# Antibody design against a bacterial DUF4304 domain-containing protein

Target sequence: MPMLGDRGFSFDGSRTFRRSLSNGTIAQLVNFQLGQRSQEGRFTVNLGVFVLGELLSNPPAVTASNALEHHCSGPRRTRLGTMHPGLIPALANVPLVGALLGPKDVWWPFVEDQGRTDTSLRECLLLLERHGFAWLAQATPRGASDD

Starting antibody Fv, numbered sequentially along each chain: VH: EVQLVQSGPELKKPGASVKVSCKASGYTVTHRSSNWVRQAPGQGLEWMGWILRSLEEITYADDFKGRFVFSLDTSVSTAYLQISSLKAEDTAVYYCERGADSNNWGQGTLVTVSS VL: DIQVTQSPSSLSASVGDRVTITCITSTDANNYLNWYQQKPGKVPKLLISGASSLQPGVPSRFSGSGSGTDFTLTISSLQPEDVATYYCLQSNIYTDTFGQGTKVEIK

Structure prediction before any mutation:
Amino acid sequence: MPMLGDRGFSFDGSRTFRRSLSNGTIAQLVNFQLGQRSQEGRFTVNLGVFVLGELLSNPPAVTASNALEHHCSGPRRTRLGTMHPGLIPALANVPLVGALLGPKDVWWPFVEDQGRTDTSLRECLLLLERHGFAWLAQATPRGASDD
Amino acid sequence: EVQLVQSGPELKKPGASVKVSCKASGYTVTHRSSNWVRQAPGQGLEWMGWILRSLEEITYADDFKGRFVFSLDTSVSTAYLQISSLKAEDTAVYYCERGADSNNWGQGTLVTVSS
Amino acid sequence: DIQVTQSPSSLSASVGDRVTITCITSTDANNYLNWYQQKPGKVPKLLISGASSLQPGVPSRFSGSGSGTDFTLTISSLQPEDVATYYCLQSNIYTDTFGQGTKVEIK
């Protein structure tokens, strides 16, 4: 995930990338979540901005270094799939295809293809570049500084 | 600190070619998008397209498909805009910018095409 | 084909006036609409991203609103240093499109 590393995100060894801000009081989160039940065999990407002390319901042990998406307040979390205009916008006017591929909370299939680069992952990284990182900045308190 | 430094002004005749460079520092040029924006004299901003080498993505806006080519040279951290078969209407300032809601723009390169 | 129509093309107002610039998109932009300021001879400067999020260092007299196809940039109290051309930019996953620009001048 070179794009995430270059933007200052660190991988936690599991499924979450975190970028620490404002002396570790704020974290931007990119979290890969595997689907269950109706979403089995798919994944989504959660985006969040954790602000230490903003949600009083968080346990005291939750910090910017271990926060997850659900430790972020409602305005400071979203799913990347909601930013997708549709998988193929030119097909949006084709009956039935537009209903499947139009703007929705997209979950990507988790498939092992021939080759190394997964089409689902490439699309997620394009969405991160175009909209996701901008959203993280917008959801971050003004005046936050890099660590 | 992120900086984008562009090559100097160019004076060309119709039919020639030009290559505008945009040297990036403070980030890895292949892992971020490089966007190109044109501004003809006295006119508005026009988005020309972008390149993101790590994802093998190159997109040209419709008006810039053909004579306009984006490329990168990673050994010198430099993005390039090449314009072939120059026309008088290509006279403009050309900006590179990092995209993705960044506020990092090159200083602009004036290309003048005059007979 | 995405079209972004910005209005007015120019305006002239007094210091202290409330200034409103509108941007109408031909397709649903959701909130992926940015506002830029460009002073003569200068590079464009990002003011607002995501329709309403002020960039660091941007004075609080600037605000953005709207979603979908109708967007507004407001300067609550125009200052002499706000003389510039303002552009909106619609983004999607593949392309960006600028509005035509609005020149703002002081009477």

All structures and binding changes described here are computed; none is measured.

## Round 1: Heavy-chain L55F

With heavy-chain L55F in CDR-H2, computed binding goes down sharply. Leu55 rests against target Leu125 and Leu126 and makes a backbone hydrogen bond with Arg122. The phenylalanine version cannot be placed reliably on the target, perhaps because the ring is too bulky. The starting antibody remains the best design so far.

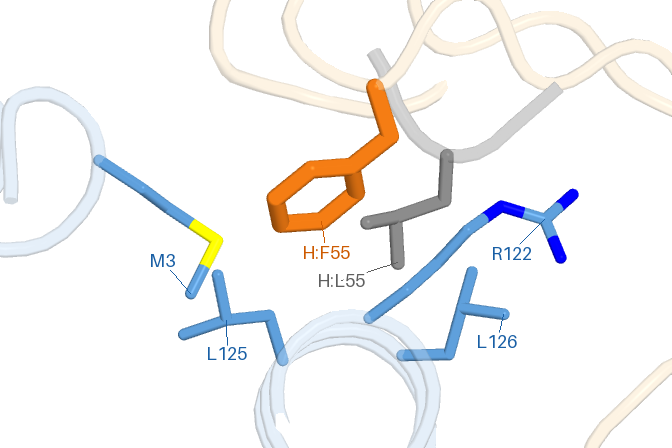
Heavy-chain L55F near target Met3, Arg122, Leu125 and Leu126, with the old side chain gray, the new orange and target residues blue. Dashes in these pictures mark polar contacts in a single prediction; the text counts only contacts that most of the models share.

## Round 2: Heavy-chain D101E

Heavy-chain D101E, in CDR-H3, sends computed binding up. Asp101 touches target Ala134, while Glu101 also reaches Phe133 and forms a salt bridge with Arg7. The extra methylene probably brings the carboxylate within range, outweighing the loss of a bridge between heavy-chain Arg32 and target Glu129. This replacement is carried forward.

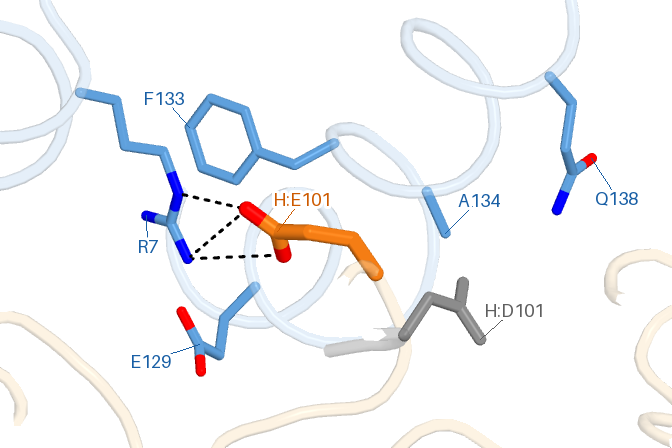
Heavy-chain D101E with target Arg7, Glu129, Phe133 and Ala134.

## Round 3: Light-chain S91W

After light-chain S91W in CDR-L3, computed binding goes down steeply. Ser91 only grazes target Arg130 and His131, and tryptophan leaves the arrangement of the complex uncertain. A lightly engaged serine may still have little room around it. Ser91 stays.

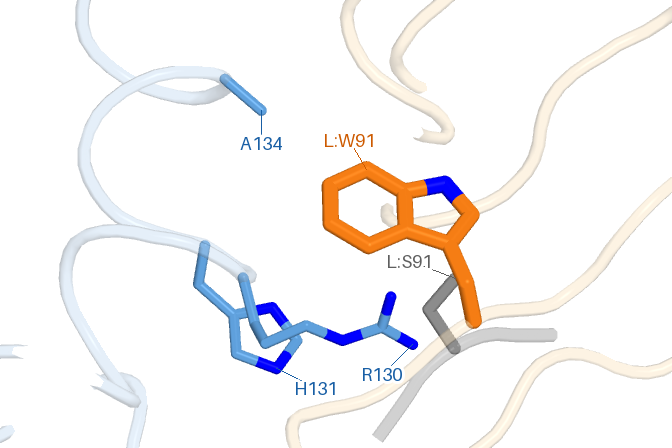
Light-chain S91W beside target Arg130, His131 and Ala134.

## Round 4: Light-chain Y32W

Light-chain Y32W, in CDR-L1, leaves computed binding about level. Tyr32 lies against target Met83 and His131, and the larger indole adds Trp135. Elsewhere, heavy-chain Glu57 gains contact with target Leu126, while light-chain Leu54 loses target Arg142. The added aromatic surface brings no net advantage, so tyrosine stays.

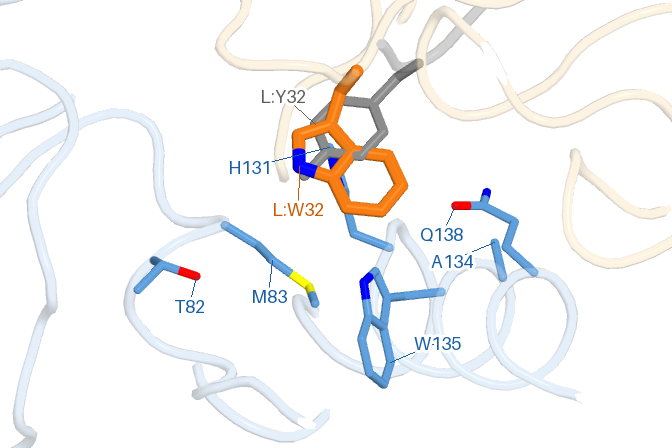
Light-chain Y32W with target Met83, His131 and Trp135.

## Round 5: Light-chain D96S

With light-chain D96S in CDR-L3, computed binding hardly moves. A salt bridge to target Arg130 becomes a hydrogen bond, and target Leu126 trades contact with light-chain Tyr94 for heavy-chain Glu57. The negative charge appears dispensable when a polar contact remains. The replacement is not kept.

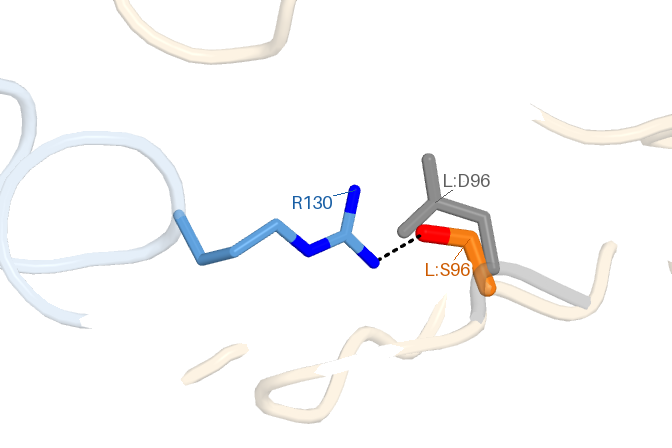
Light-chain D96S beside target Arg130.

## Round 6: Heavy-chain T28N/light-chain N92W

Heavy-chain T28N/light-chain N92W changes CDR-H1 and CDR-L3 together, and computed binding goes down. Heavy-chain Thr28 hydrogen-bonds to target Asp6, which asparagine merely brushes. Light-chain Trp92 keeps the backbone hydrogen bond with target Arg130 and adds contacts with Pro85 and Pro89, while light-chain Thr27 meets target Ala90. The lost bond may outweigh the new packing, but neither replacement is tested alone. Both are dropped.

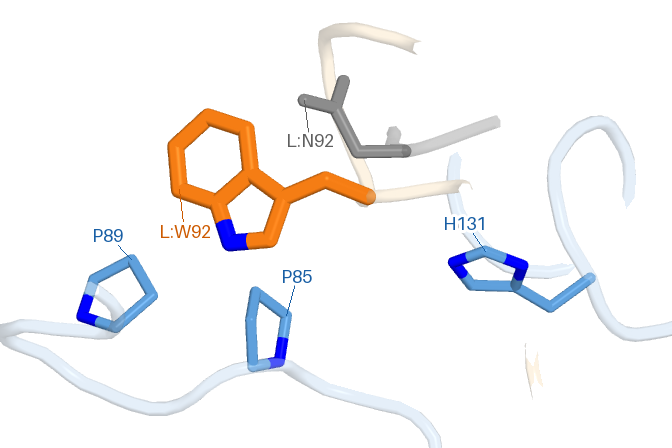
Light-chain N92W with target Pro85, Pro89 and His131.

## Round 7: Light-chain S53T

Light-chain S53T, in CDR-L2, takes computed binding down. Threonine adds a methyl group, but both residues sit against target Gln138, so the contacts do not explain the decline. Ser53 stays.

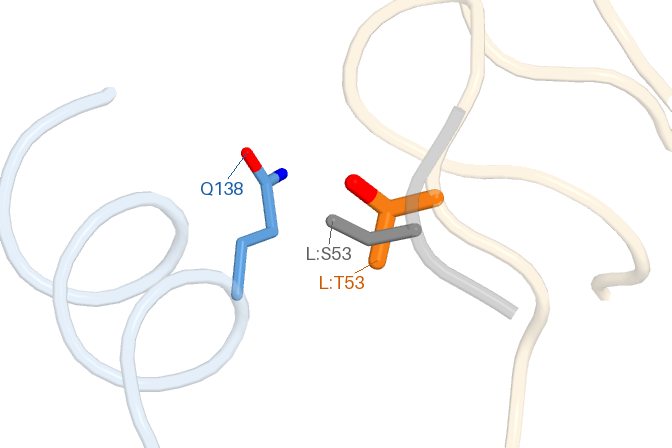
Light-chain S53T next to target Gln138.

## Round 8: Heavy-chain H31P

With heavy-chain H31P in CDR-H1, computed binding goes down a long way. His31 touches target Pro2, Met3 and Asp6, whereas proline finds no lasting partner. Hydrogen bonds vanish between heavy-chain Thr28 and target Asp6, and between heavy-chain Ser33 and target Glu129.

New contacts do not compensate: heavy-chain Arg53 and Ser54 meet target Asp6 and Met3, respectively, and light-chain Asn30 meets target Thr82. Proline restricts the backbone and lacks an amide hydrogen, so it plausibly reshapes the loop and shifts the antibody. His31 is retained.

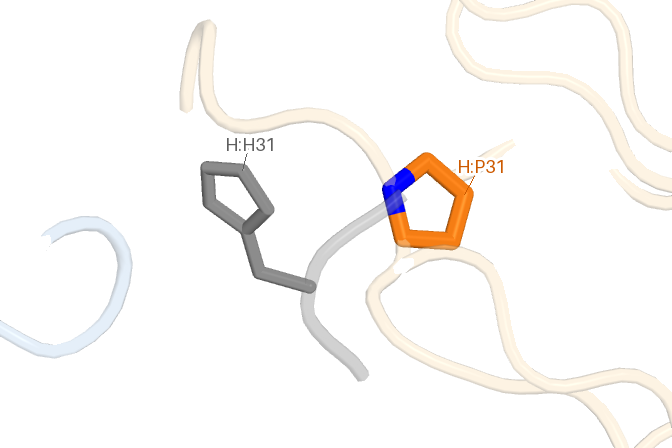
Heavy-chain H31P, with the old binder overlaid on the new pose and no target residue near enough to draw.

## Round 9: Heavy-chain L55W

Heavy-chain L55W drives computed binding sharply down. In the best design so far, this CDR-H2 leucine nestles among target Met3, Leu125 and Leu126; with tryptophan, no dependable complex emerges. Together with the phenylalanine result, this suggests a hydrophobic patch that fits a branched side chain better than a broad ring. Leucine stays.

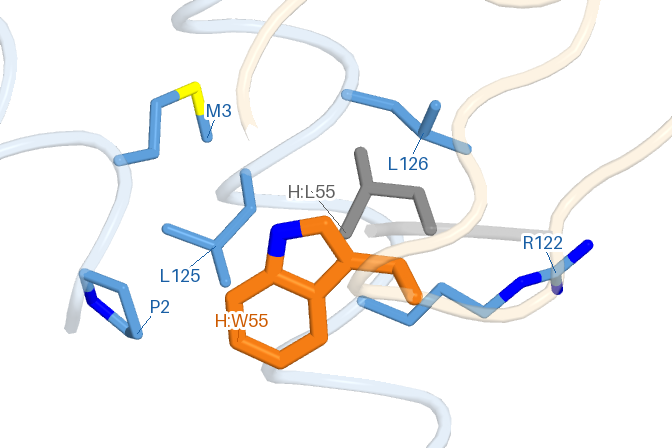
Heavy-chain L55W among target Met3, Arg122, Leu125 and Leu126.

## Round 10: Heavy-chain H31Y

After heavy-chain H31Y in CDR-H1, computed binding is essentially unchanged. Tyrosine preserves histidine's contacts with target Pro2, Met3 and Asp6 and adds a backbone hydrogen bond with Arg7. Heavy-chain Arg32 gains a salt bridge to target Asp6, while heavy-chain Glu101 loses target Ala134. Either ring seems adequate, and histidine remains.

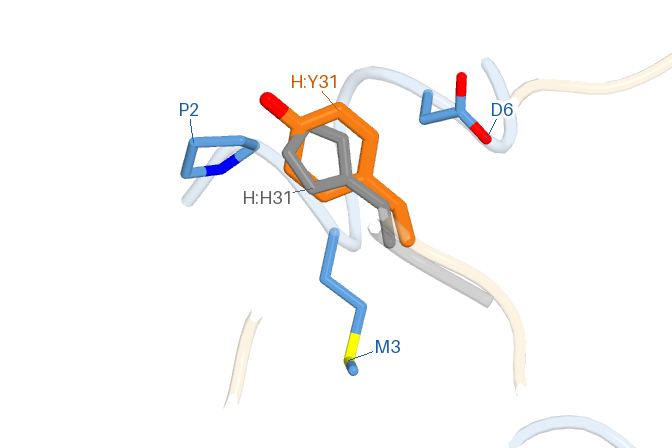
Heavy-chain H31Y with target Pro2, Met3 and Asp6.

## Round 11: Heavy-chain R32M

Heavy-chain R32M, in CDR-H1, holds computed binding roughly steady. Arg32 lies against target Arg7 despite their shared positive charge, while neutral methionine touches both Asp6 and Arg7. Heavy-chain Thr28 loses its hydrogen bond to target Asp6, and contacts appear elsewhere with target Arg7, Gln138 and Arg142. Removing the apparent repulsion yields no net benefit, so arginine stays.

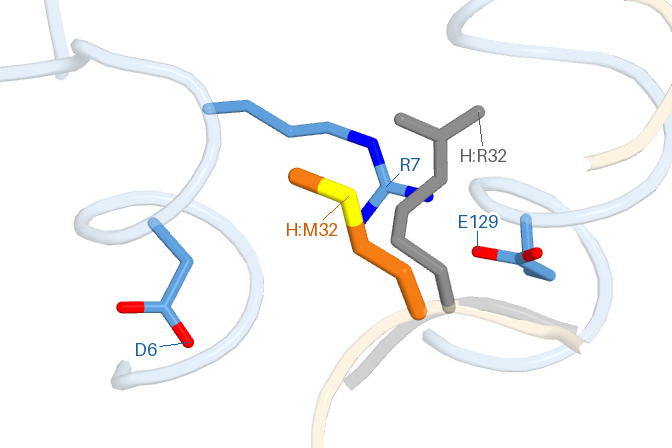
Heavy-chain R32M near target Asp6, Arg7 and Glu129.

## Round 12: Heavy-chain R32K

With heavy-chain R32K, computed binding goes down. Lysine, like arginine, holds a positive charge against target Arg7. Heavy-chain His31 gains a backbone hydrogen bond with that residue, and light-chain Leu54 loses target Arg142. Lysine's more concentrated charge may be less tolerable than arginine's diffuse charge or methionine's neutrality. The replacement is discarded.

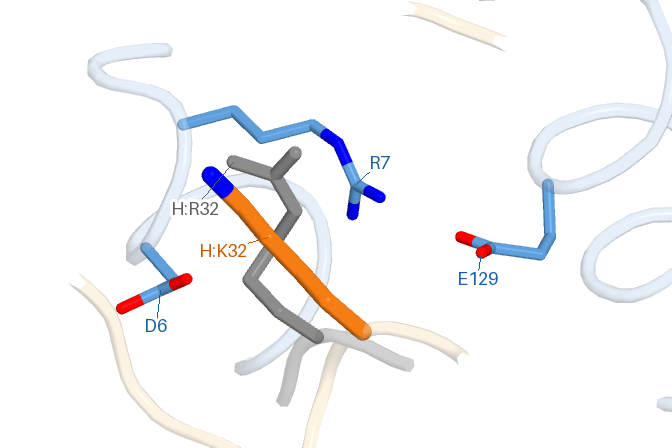
Heavy-chain R32K near target Asp6, Arg7 and Glu129.

## Round 13: Light-chain Y32F

Light-chain Y32F removes a hydroxyl from CDR-L1, and computed binding goes up. Both rings touch target Met83 and His131, so contacts alone offer no explanation. Since tryptophan brings no gain, a compact, wholly nonpolar ring may best suit this spot beside methionine. Phe32 joins the best design so far.

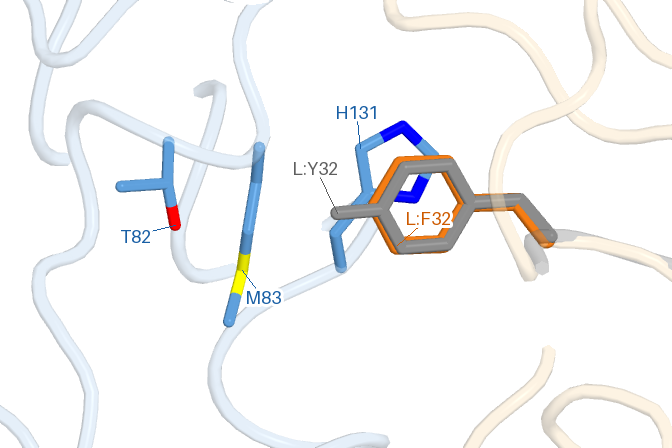
Light-chain Y32F with target Thr82, Met83 and His131.

## Round 14: Heavy-chain A100S/light-chain I93Q

With heavy-chain A100S/light-chain I93Q, in CDR-H3 and CDR-L3, computed binding goes up. Heavy-chain Ala100 has no consistent partner, whereas serine touches target Glu129 and hydrogen-bonds to its backbone. Light-chain Gln93 gives up isoleucine's contacts with target Leu126 and Leu127 but keeps the backbone hydrogen bond with Arg130.

Heavy-chain Leu52 also gains target Met3, and light-chain Tyr94 loses target Leu126. The serine hydroxyl offers a plausible benefit, but the two replacements' effects cannot be separated. Both are carried forward.

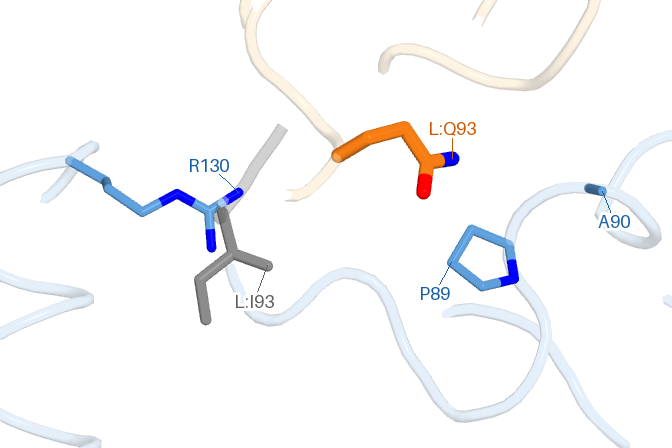
Light-chain I93Q near target Pro89, Ala90 and Arg130, with the old binder overlaid on the new pose.

## Round 15: Heavy-chain E101W

Heavy-chain E101W, in CDR-H3, sends computed binding far down. Tryptophan still touches target Phe133 and Ala134 but cannot form the salt bridge with Arg7, and heavy-chain Leu55 loses target Met3. Aspartate also lacks that bridge, which suggests that this position needs both charge and reach. Glu101 stays.

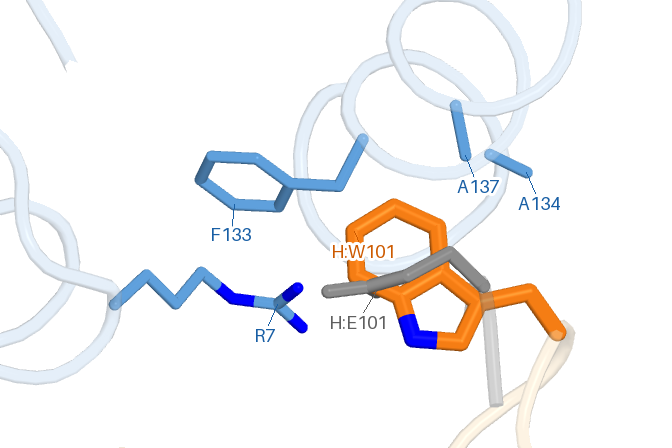
Heavy-chain E101W with target Arg7, Phe133, Ala134 and Ala137.

## Round 16: Heavy-chain H31Y

Heavy-chain H31Y, now made in the updated design, leaves computed binding about the same. Here His31 touches target Pro2 and hydrogen-bonds to Asp6. Tyrosine touches both without that bond, adding Met3 and a backbone hydrogen bond with Arg7, while heavy-chain Leu55 loses target Met3. These trades apparently cancel, and histidine is kept.

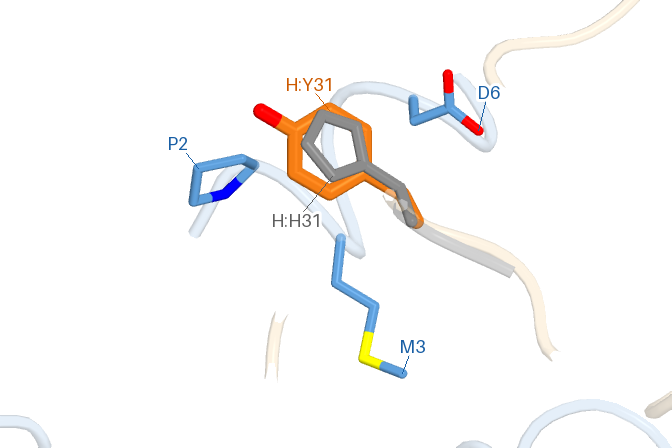
Heavy-chain H31Y beside target Pro2, Met3 and Asp6.

## Round 17: Heavy-chain H31D

After heavy-chain H31D, computed binding goes down. Aspartate touches target Pro2, Met3 and Asp6, but puts a negative charge beside Asp6 where histidine offers a hydrogen bond. Heavy-chain Thr28 gains a backbone hydrogen bond with target Asp6, while heavy-chain Ser100 loses its bond to target Glu129. Repulsion between the carboxylates is a likely cost, and the replacement is dropped.

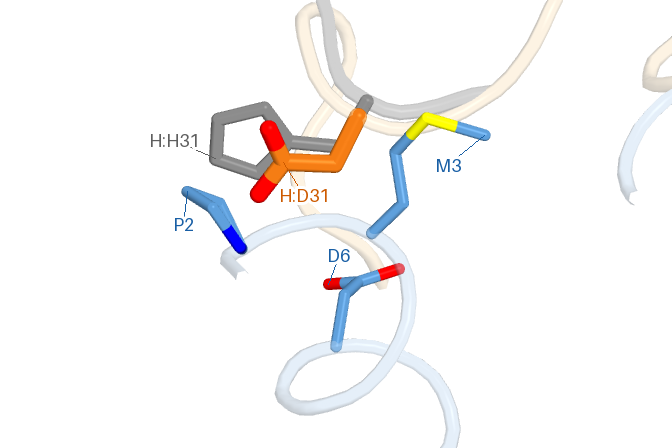
Heavy-chain H31D beside target Pro2, Met3 and Asp6.

## What this target wants from a binder

The best design overall comes from round 14 and combines heavy-chain A100S/D101E with light-chain Y32F/I93Q. Its computed binding is far above that of the starting antibody, and its interface is predicted with confidence.

Final sequence: VH: EVQLVQSGPELKKPGASVKVSCKASGYTVTHRSSNWVRQAPGQGLEWMGWILRSLEEITYADDFKGRFVFSLDTSVSTAYLQISSLKAEDTAVYYCERGSESNNWGQGTLVTVSS VL: DIQVTQSPSSLSASVGDRVTITCITSTDANNFLNWYQQKPGKVPKLLISGASSLQPGVPSRFSGSGSGTDFTLTISSLQPEDVATYYCLQSNQYTDTFGQGTKVEIK

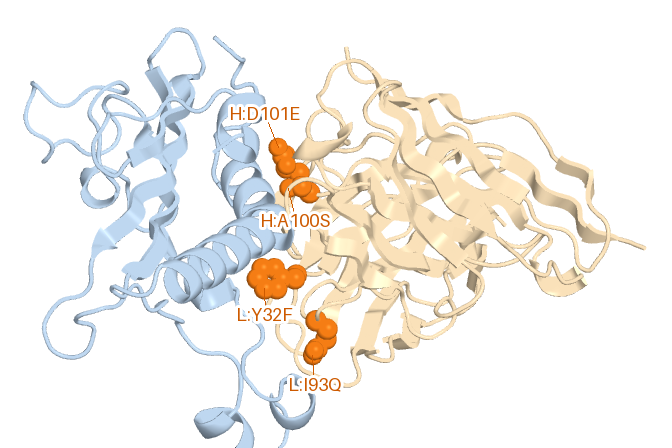
The final complex, with the target pale blue, the binder pale orange and side chains that differ from the start as orange spheres.

On the heavy chain, the predictions favor glutamate at 101, long enough to reach target Arg7, and leucine at 55 against target Met3, Leu125 and Leu126. Heavy-chain position 31 accepts histidine or tyrosine beside target Pro2 and Asp6. Small polar heavy-chain residues Ser33 and Ser100 hydrogen-bond to target Glu129, although Ser100 is tested only together with light-chain Gln93. Heavy-chain Trp50 and Leu52 supply packing, and Glu57 pairs with target Arg122, but these three are never varied.

On the light chain, the predictions favor phenylalanine at 32 against target Met83 and His131, and serine at 53 and 91. CDR-L3 holds target Arg130 and His131 through backbone hydrogen bonds, and the charge at light-chain 96 seems optional.

The predictions disfavor aromatic rings at heavy-chain 55, tryptophan at heavy-chain 101 or light-chain 91, proline or aspartate at heavy-chain 31, lysine at heavy-chain 32 and threonine at light-chain 53. Overall, they favor small adjustments of reach and polarity over added bulk.